The target is a DUF721 domain-containing protein from Saprospiraceae, possibly a single domain of it.

Target sequence: MKRNNDQPISEVLKAFSEQTAFKDKLAMKKIETVWLQLYSSLVKDHTTKIYVKQNKVSIYINSSVLKKELLLNKNKILDQMNANLKEFVIEELEFR

Starting antibody Fv, numbered sequentially along each chain: VH: EVQLVESGGGLVQPGGSLRLSCAASGFTLSDYRMDWVRQAPGKGLEWVADVLAFLSDIIYNQRFKGRFTLSVDRSKNTLYLQMNSLRAEDTAVYYCARPGDGRPFIEYWGQGTLVTVSS VL: DIQMTQSPSSLSASVGDRVTITCKASQDIDDSLAWYQQKPGKAPKLLIYSADSLQTGVPSRFSGSGSGTDFTLTISSLQPEDFATYYCQQYLNRPLTFGQGTKVEIK

Backbone model:
Amino acid sequence: MKRNNDQPISEVLKAFSEQTAFKDKLAMKKIETVWLQLYSSLVKDHTTKIYVKQNKVSIYINSSVLKKELLLNKNKILDQMNANLKEFVIEELEFR
Amino acid sequence: EVQLVESGGGLVQPGGSLRLSCAASGFTLSDYRMDWVRQAPGKGLEWVADVLAFLSDIIYNQRFKGRFTLSVDRSKNTLYLQMNSLRAEDTAVYYCARPGDGRPFIEYWGQGTLVTVSS
Amino acid sequence: DIQMTQSPSSLSASVGDRVTITCKASQDIDDSLAWYQQKPGKAPKLLIYSADSLQTGVPSRFSGSGSGTDFTLTISSLQPEDFATYYCQQYLNRPLTFGQGTKVEIK
Repeated sequence: MKRNNDQPISEVLKAFSEQTAFKDKLAMKKIETVWLQLYSSLVKDHTTKIYVKQNKVSIYINSSVLKKELLLNKNKILDQMNANLKEFVIEELEFR
Repeated sequence: EVQLVESGGGLVQPGGSLRLSCAASGFTLSDYRMDWVRQAPGKGLEWVADVLAFLSDIIYNQRFKGRFTLSVDRSKNTLYLQMNSLRAEDTAVYYCARPGDGRPFIEYWGQGTLVTVSS
Repeated sequence: DIQMTQSPSSLSASVGDRVTITCKASQDIDDSLAWYQQKPGKAPKLLIYSADSLQTGVPSRFSGSGSGTDFTLTISSLQPEDFATYYCQQYLNRPLTFGQGTKVEIK
């Protein structure tokens, strides 16, 4: 246990920020795995980046045709991904 | 309540063609990645192809290079497997399969339909 | 392609025995592994997903373990209805691939 009542506020904020960034990176890896497992052949070569901050997920797609199809089906994709994520809930999904 | 019913199997000569059907009920077929998996008599399971119809995403096992074609009739909630240039080694029970909700692994299987390729 | 290798290809065991079936992936698949049971003349049935998660309705005598490349299905006390062939399957990448199967025979 690393709790210390005398910790400066900057140290507490740094520790919180590092924990949040670590959780976001773990979620990003799981989200990428689920994304590729569900949609792999269509999206593998066109997904350039997946960015996660808290409950917002941004998936970067380098094909305008694919991006349009994904946007038309965003809510369905959101539901399918959330059903396969055990410890994380996507509240907002974007295709950039 | 999920049901998958395959049909269209039967006896066909080498070089012939056959179209298998998978009628789905209890869910909207185009919302799920639907799979065909086959099993030769006394042998193991082999993945053939799958499709996620709402994204028009179709993936084939390269072993069947251009001989098999998937399609979906969304109005009939039915998945098809068109098999051409059939060979004796294509003799198998063909299963239609569906994942669980939001899952990337198969959870529901049909009863299978037997395809026999023989002179 | 990811190849899945099961051991043994077949085994004979008595009711009440502990049975262990292993599955090895040709590359790291993390926990993207399922186990299926198939009885003669029937479609496969899902037992385990995510390497160690028990599917609803599957008896608790079935358990799975492993990650990466080495996986195990265990039946803690074999029952007469467990006579079947068992398949592992990876679902990390397409093509989806199955192990060659392990036939479990009851003595």

All structures and effects described here come from computation, and none is measured by experiment.

## Step 1: heavy 33, light 91

The first variant is heavy p.Arg33Lys/light p.Tyr91Lys. In the parent, the best design so far, heavy Arg33 hydrogen-bonds to the backbone of target Leu38, and light Tyr91 rests against target Gln37. Predicted recognition of the target is poorer than in the parent, and no reliable complex emerges. Lysine has neither arginine's reach nor tyrosine's flat face, and either loss could matter.

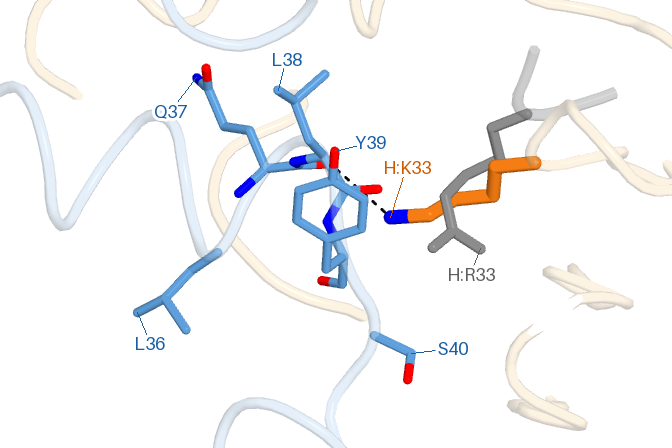
Heavy p.Arg33Lys near target Leu36 to Ser40, with the old side chain gray, the new one orange and target residues blue. In every panel, a dashed line is a polar contact in that particular model; a bond that most other predictions lack is treated as absent in the text.

## Step 2: heavy 101, light 91

In heavy p.Asp101Ile/light p.Tyr91Gln, the replaced residues are a CDR-H3 aspartate that grazes target Ala83 and the tyrosine against target Gln37. The variant is predicted to associate less readily than the parent. Its placement is uncertain, so the loss of the charge and of the ring cannot be told apart.

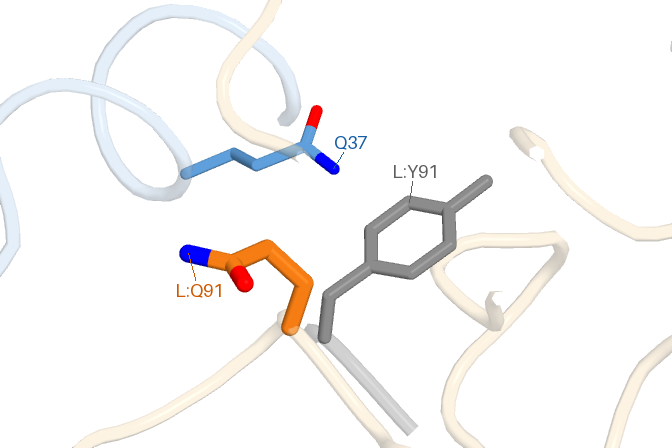
Light p.Tyr91Gln beside target Gln37.

## Step 3: heavy 52, light 32

Heavy p.Leu52Ile/light p.Ser32Lys alters a CDR-H2 leucine lying on target Tyr39 and a CDR-L1 serine hydrogen-bonded to target Gln37. Introduced together, these replacements impair predicted binding and leave no dependable model. Isoleucine is a conservative choice, so the likelier difficulty is a long, charged lysine in a space that suits serine.

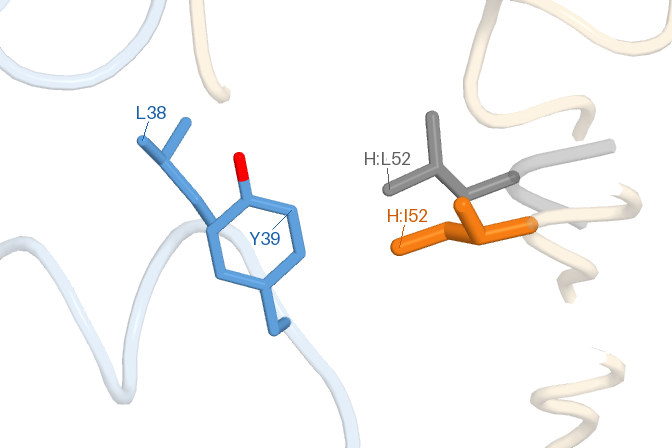
Heavy p.Leu52Ile with target Leu38 and Tyr39.

## Step 4: heavy 31, 102 and 103

Next comes heavy p.Asp31Ile/p.Gly102Ser/p.Arg103Tyr. Heavy Asp31 forms a salt bridge with target Lys76 and a backbone hydrogen bond to Gln80, while heavy Gly102 and Arg103 only brush the area around target Leu38 and Asn84. The combination seems to hurt predicted binding, and the pose is unresolved. Isoleucine cannot pair with lysine's charge, although the CDR-H3 replacements may contribute too.

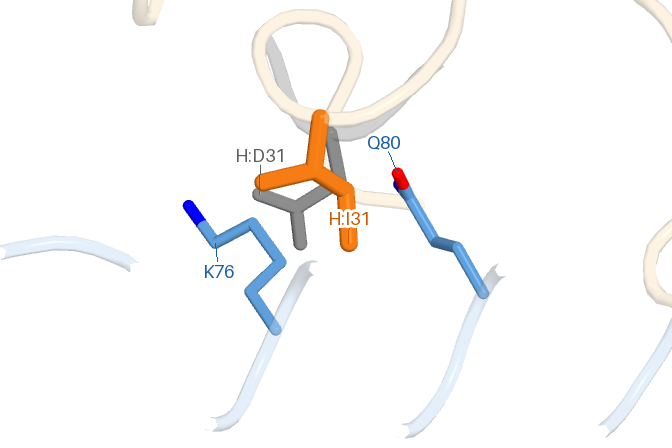
Heavy p.Asp31Ile, laid onto the parent's pose, with target Lys76 and Gln80.

## Step 5: heavy 57, light 50 and 91

This step tests heavy p.Asp57Asn/light p.Ser50Lys/p.Tyr91Phe. Heavy Asp57 sits against target Leu42, light Ser50 has no stable partner, and light Tyr91 covers target Gln37. Predicted recognition about equals that of the parent, which is retained.

Heavy Asn57 keeps Leu42 and hydrogen-bonds to target Ser40 and the Tyr39 backbone. Light Phe91 still covers Gln37, suggesting that the hydroxyl is dispensable, and light Lys50 only skims target Asn84 and Lys86. Losses elsewhere, including the hydrogen bond from heavy Arg33, may offset the gains.

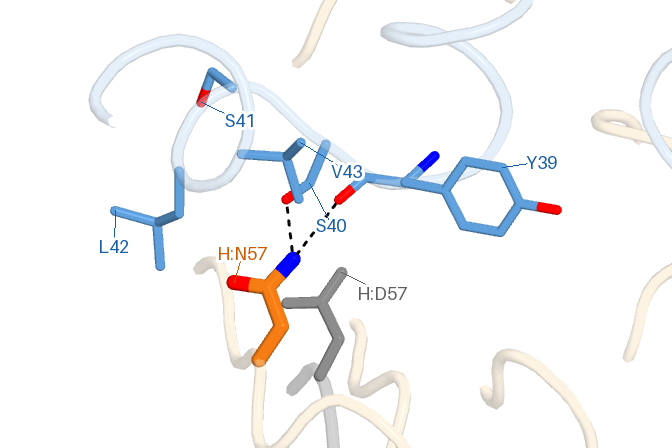
Heavy p.Asp57Asn alongside target Tyr39 to Val43.

## Step 6: heavy 33 and 103

Heavy p.Arg33Glu/p.Arg103Val replaces the arginine bonded to the target Leu38 backbone and the one lightly touching Leu38 and Asn84. This variant is expected to associate less readily than the parent, and it finds no clear pose. Glutamate cannot donate arginine's hydrogen bond, but step 5 tolerates losing that bond, so the large shift in charge may matter more.

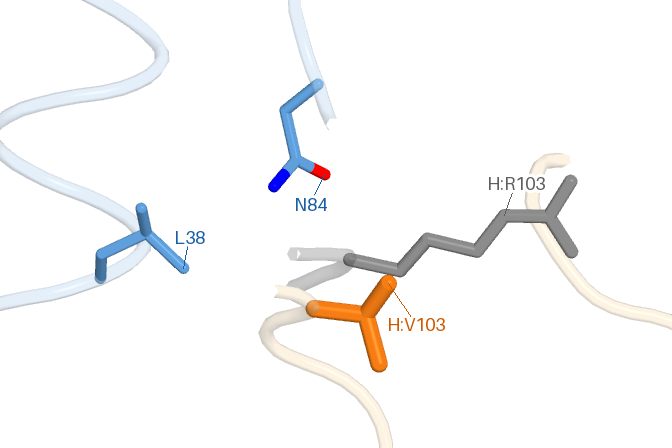
Heavy p.Arg103Val near target Leu38 and Asn84.

## Step 7: heavy 54, light 91

The replacements here are heavy p.Phe54Tyr/light p.Tyr91Lys. Heavy Phe54 lies along a target helix, against Asn73, Lys76, Ile77 and Gln80, and light Tyr91 meets target Gln37. The pair impairs computed binding, without a trustworthy complex. The added hydroxyl may fit poorly against the helix, but light Lys91, shared with step 1, is also suspect.

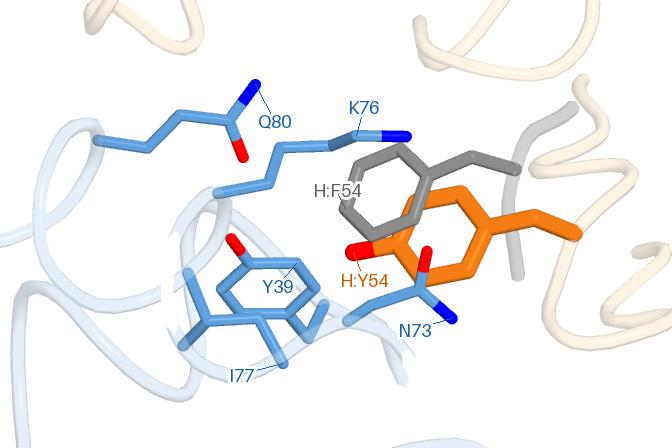
Heavy p.Phe54Tyr among target Tyr39, Asn73, Lys76, Ile77 and Gln80.

## Step 8: heavy 31, 54 and 57

Heavy p.Asp31Glu/p.Phe54Leu/p.Asp57Glu changes the salt-bridge partner of target Lys76, the ring beside target Asn73, and the aspartate on target Leu42. The set appears to hurt predicted binding, and its position on the target is uncertain. Each replacement keeps its broad chemical class, which suggests that length and shape matter at one or more of these sites.

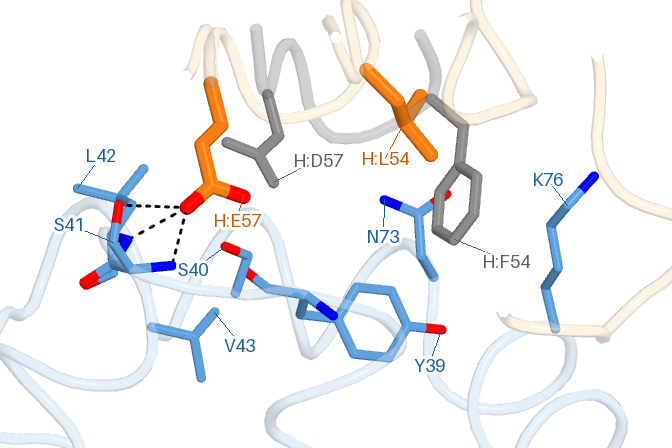
Heavy p.Asp57Glu/p.Phe54Leu with target Tyr39 to Val43, Asn73 and Lys76.

## Step 9: heavy 52 and 102, light 31

In heavy p.Leu52Ile/p.Gly102Leu/light p.Asp31Glu, heavy Leu52 starts on target Tyr39, heavy Gly102 is loosely near target Leu38, Gln80, Ala83 and Asn84, and light Asp31 has no lasting contact. Predicted recognition improves over the parent, and all three replacements carry forward.

Heavy Leu102 settles against target Asp79, Gln80 and Ala83, with a backbone hydrogen bond to Asn84. Light Glu31 reaches target Lys86 in a salt bridge. Covering bare helix surface and lengthening the acid are both plausible gains, though neither is isolated. Heavy Ile52 stays on Tyr39, which points further toward light Lys32 as the problem in step 3. Heavy Asp57 gains hydrogen bonds to target Ser40, while heavy Arg33 loses its bond to Leu38.

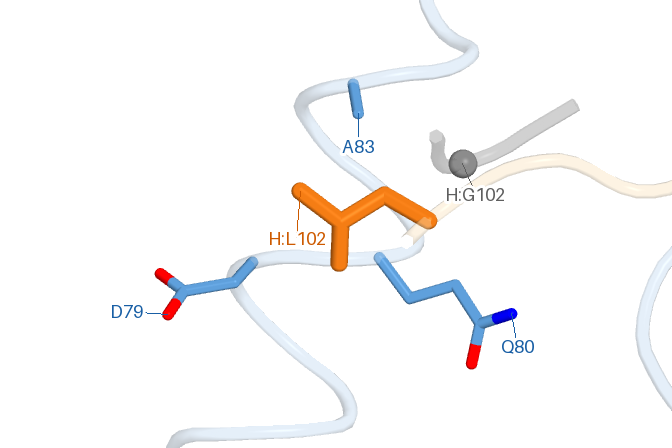
Heavy p.Gly102Leu with target Asp79, Gln80 and Ala83.

## Step 10: heavy 57, light 32

Heavy p.Asp57Glu/light p.Ser32Pro replaces an aspartate engaging target Ser40 and Leu42 and the serine bonded to target Gln37. The modelled variant associates less readily than the parent.

Heavy Glu57 still bonds to Ser40 and extends to target Val43. Light Pro32 touches Gln37 but cannot donate a hydrogen bond, and the light Tyr91 backbone also loses its bond to that residue. Poorer polar pairing with Gln37 is a likely cost.

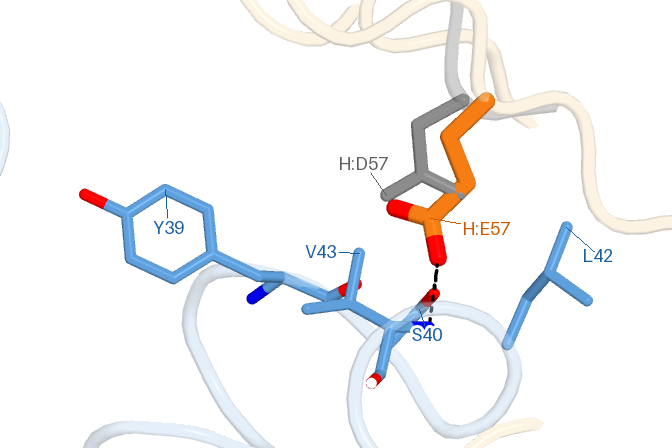
Heavy p.Asp57Glu near target Tyr39, Ser40, Leu42 and Val43.

## Step 11: heavy 59, light 92

This variant is heavy p.Ile59Gln/light p.Leu92Arg. Heavy Ile59 leans on target Ser40 and Ser41, and light Leu92 is at the fringe of target Thr33 and Gln37. Together the replacements impair predicted binding.

Heavy Gln59 hydrogen-bonds to Ser41, while light Arg92 remains peripheral. The salt bridge from light Glu31 to target Lys86 and the backbone bond from light Tyr91 to Gln37 both disappear, probably outweighing the gain.

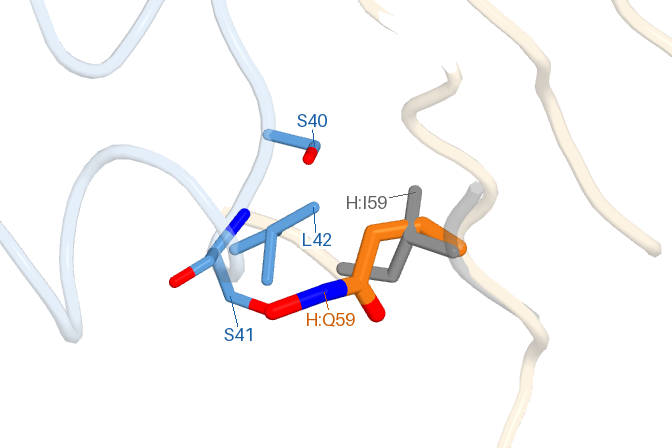
Heavy p.Ile59Gln beside target Ser40, Ser41 and Leu42.

## Step 12: heavy 29, light 91

Heavy p.Leu29Ile/light p.Tyr91Ser changes a CDR-H1 leucine with no steady target contact and a tyrosine now bonded to target Gln37 through its backbone. The pair seems to help predicted binding and becomes the parent.

Light Ser91 keeps the backbone bond, so the ring is unnecessary here, and heavy Ile29 stays off the target. Light Asp30 gains a salt bridge to target Lys30, heavy Pro104 meets target Leu38, and heavy Asp101 makes a backbone bond to target Gln80. The smaller side chain may let the loops settle differently, though an indirect effect of Ile29 is also possible.

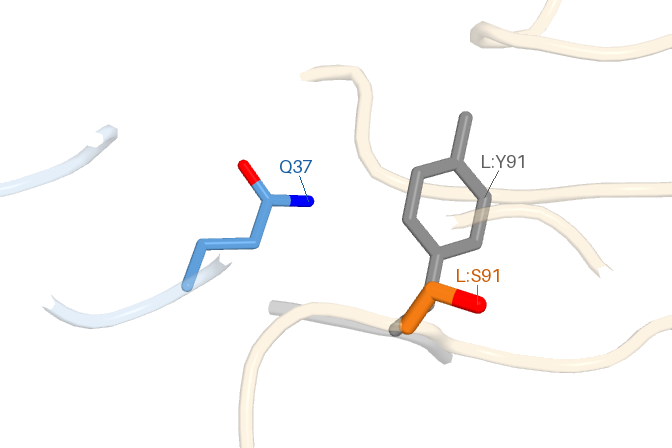
Light p.Tyr91Ser next to target Gln37.

## Step 13: heavy 57 and 103, light 92

The next set is heavy p.Asp57Ser/p.Arg103Ile/light p.Leu92Asn. Heavy Asp57 hydrogen-bonds to target Ser40 and the Leu42 backbone, heavy Arg103 bonds to the target Ala83 backbone, and light Leu92 grazes target Thr33 and Gln37. Predicted recognition is far poorer than in the parent, with no credible complex. As in steps 4 and 6, the pose is lost in a variant lacking Arg103, which hints at a role for it without isolating one.

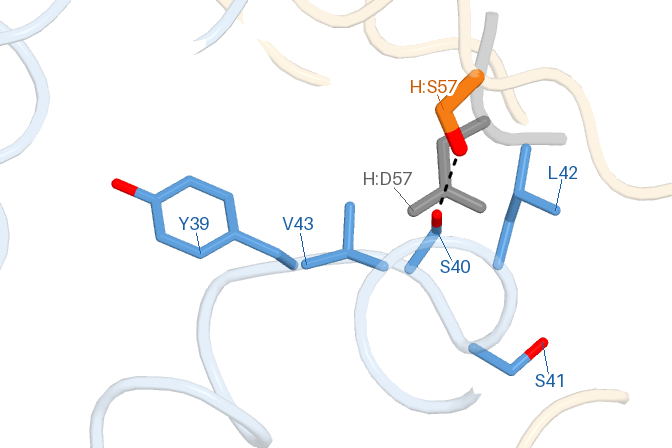
Heavy p.Asp57Ser with target Tyr39 to Val43.

## Step 14: heavy 52, light 91

Heavy p.Ile52Val/light p.Ser91Val alters the isoleucine on target Tyr39 and the serine whose backbone binds target Gln37. The variant is expected to associate about as readily as the parent, which stays in place.

Light Val91 preserves the backbone bond. The shorter heavy Val52 only brushes target Leu38 and Tyr39, a loss perhaps balanced by heavy Phe54 regaining target Ile77.

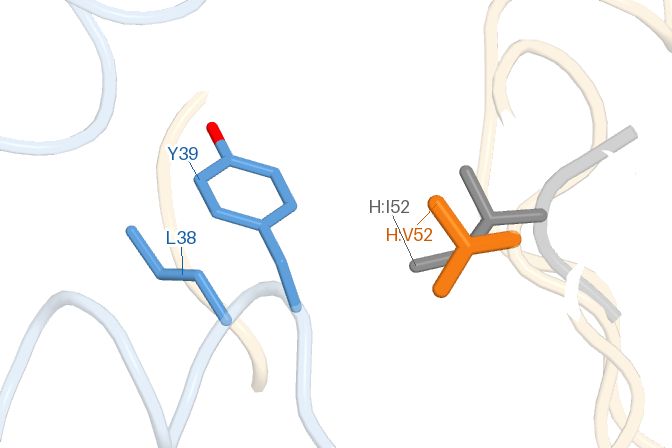
Heavy p.Ile52Val by target Leu38 and Tyr39.

## Step 15: heavy 57 and 105

In heavy p.Asp57Ile/p.Phe105Tyr, the aspartate starts out bonded to target Ser40 and Leu42, and the CDR-H3 phenylalanine has no persistent contact. These replacements greatly improve predicted binding, and both carry forward.

Heavy Ile57 gives up the hydrogen bonds and rests on target Val43, while heavy Ile59 gains target Ser40 and Leu42. Heavy Tyr105 hydrogen-bonds to target Gln37, and light Ser50 to target Lys86, though heavy Asp101 releases Gln80. The Leu42 and Val43 patch probably prefers a nonpolar neighbour, which fits the lack of improvement in variants with Asn, Glu or Ser at heavy 57. The new tyrosine hydroxyl may share the credit.

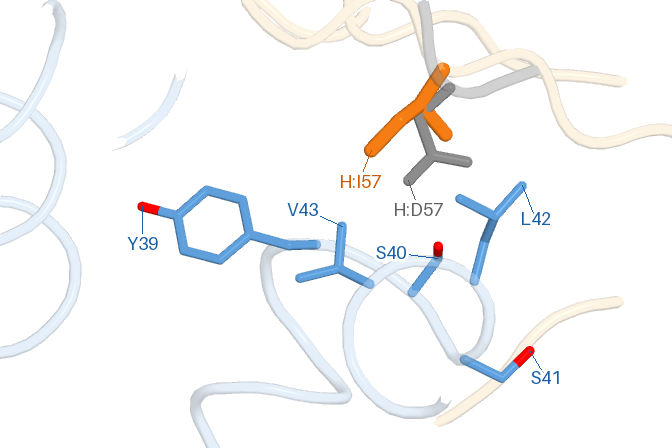
Heavy p.Asp57Ile along target Tyr39 to Val43.

## Step 16: heavy 56 and 102, light 92

This step makes heavy p.Ser56Asp/p.Leu102Phe/light p.Leu92Gly. Heavy Ser56 lightly touches target Glu69, heavy Leu102 covers target Asp79, Gln80 and Ala83, and light Leu92 now lies on target Leu36. The combination appears to hurt predicted binding severely.

The antibody adopts a different pose, with heavy Phe102 on target Leu42, His46, Val65 and Leu66, and heavy Asp56 making a backbone bond to target Gln80. Light Gly92 has no stable contact. Repulsion from Glu69, excess bulk at heavy 102 or lost packing on Leu36 could each disfavor the parent's pose.

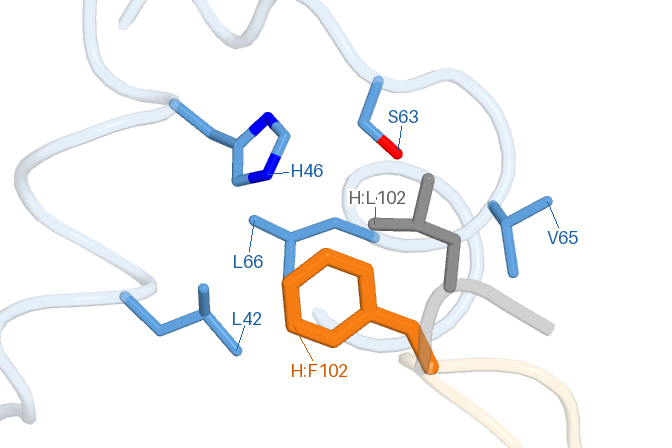
Heavy p.Leu102Phe with target Leu42, His46, Ser63, Val65 and Leu66, the parent being laid onto the new pose.

## What the predictions favor

The best design is that of step 15, which has a confidently modelled interface and is predicted to bind far better than the start. It carries heavy p.Leu29Ile/p.Leu52Ile/p.Asp57Ile/p.Gly102Leu/p.Phe105Tyr and light p.Asp31Glu/p.Tyr91Ser.

Final sequence: VH: EVQLVESGGGLVQPGGSLRLSCAASGFTISDYRMDWVRQAPGKGLEWVADVIAFLSIIIYNQRFKGRFTLSVDRSKNTLYLQMNSLRAEDTAVYYCARPGDLRPYIEYWGQGTLVTVSS VL: DIQMTQSPSSLSASVGDRVTITCKASQDIDESLAWYQQKPGKAPKLLIYSADSLQTGVPSRFSGSGSGTDFTLTISSLQPEDFATYYCQQSLNRPLTFGQGTKVEIK

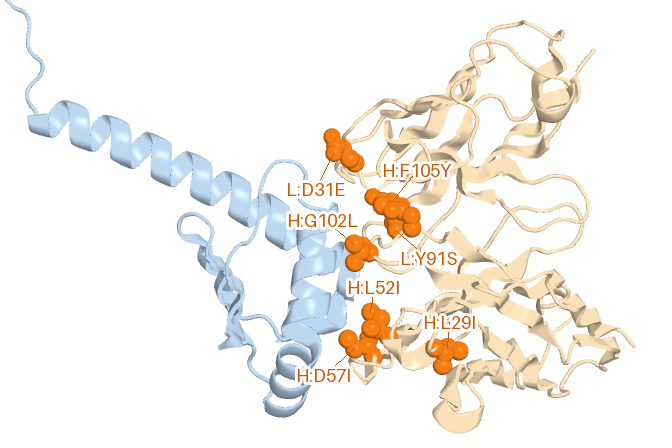
The whole final complex, with the target pale blue, the binder pale orange and side chains that differ from the start as orange spheres.

The predictions favor nonpolar CDR-H2 side chains: heavy Ile52 and Leu55 on target Tyr39, heavy Ile57 and Ile59 on target Val43 and Leu42, and heavy Phe54 against target Asn73 and Lys76. Leucine suits heavy 102, over target Asp79, Gln80 and Ala83, and light 92, on target Leu36.

Target Gln37 is the polar centre, accommodated by heavy Tyr105, light Ser32 and the backbone of light 91, where serine or valine serves. Its backbone bonds to light Arg94, and heavy Pro104 lies over it and Leu38. Acidic side chains meet the surrounding target lysines: heavy Asp31 with Lys76, light Asp30 with Lys30, and light Glu31 with Lys86.

Because replacements are always tested in groups, the cautions are provisional. The predictions argue against lysine or glutamine at light 91, lysine or proline at light 32, and polar residues at heavy 57 and 59. They also discourage replacing heavy Asp31, Arg33, Phe54 or Arg103 or light Leu92, and enlarging heavy Leu102 to phenylalanine.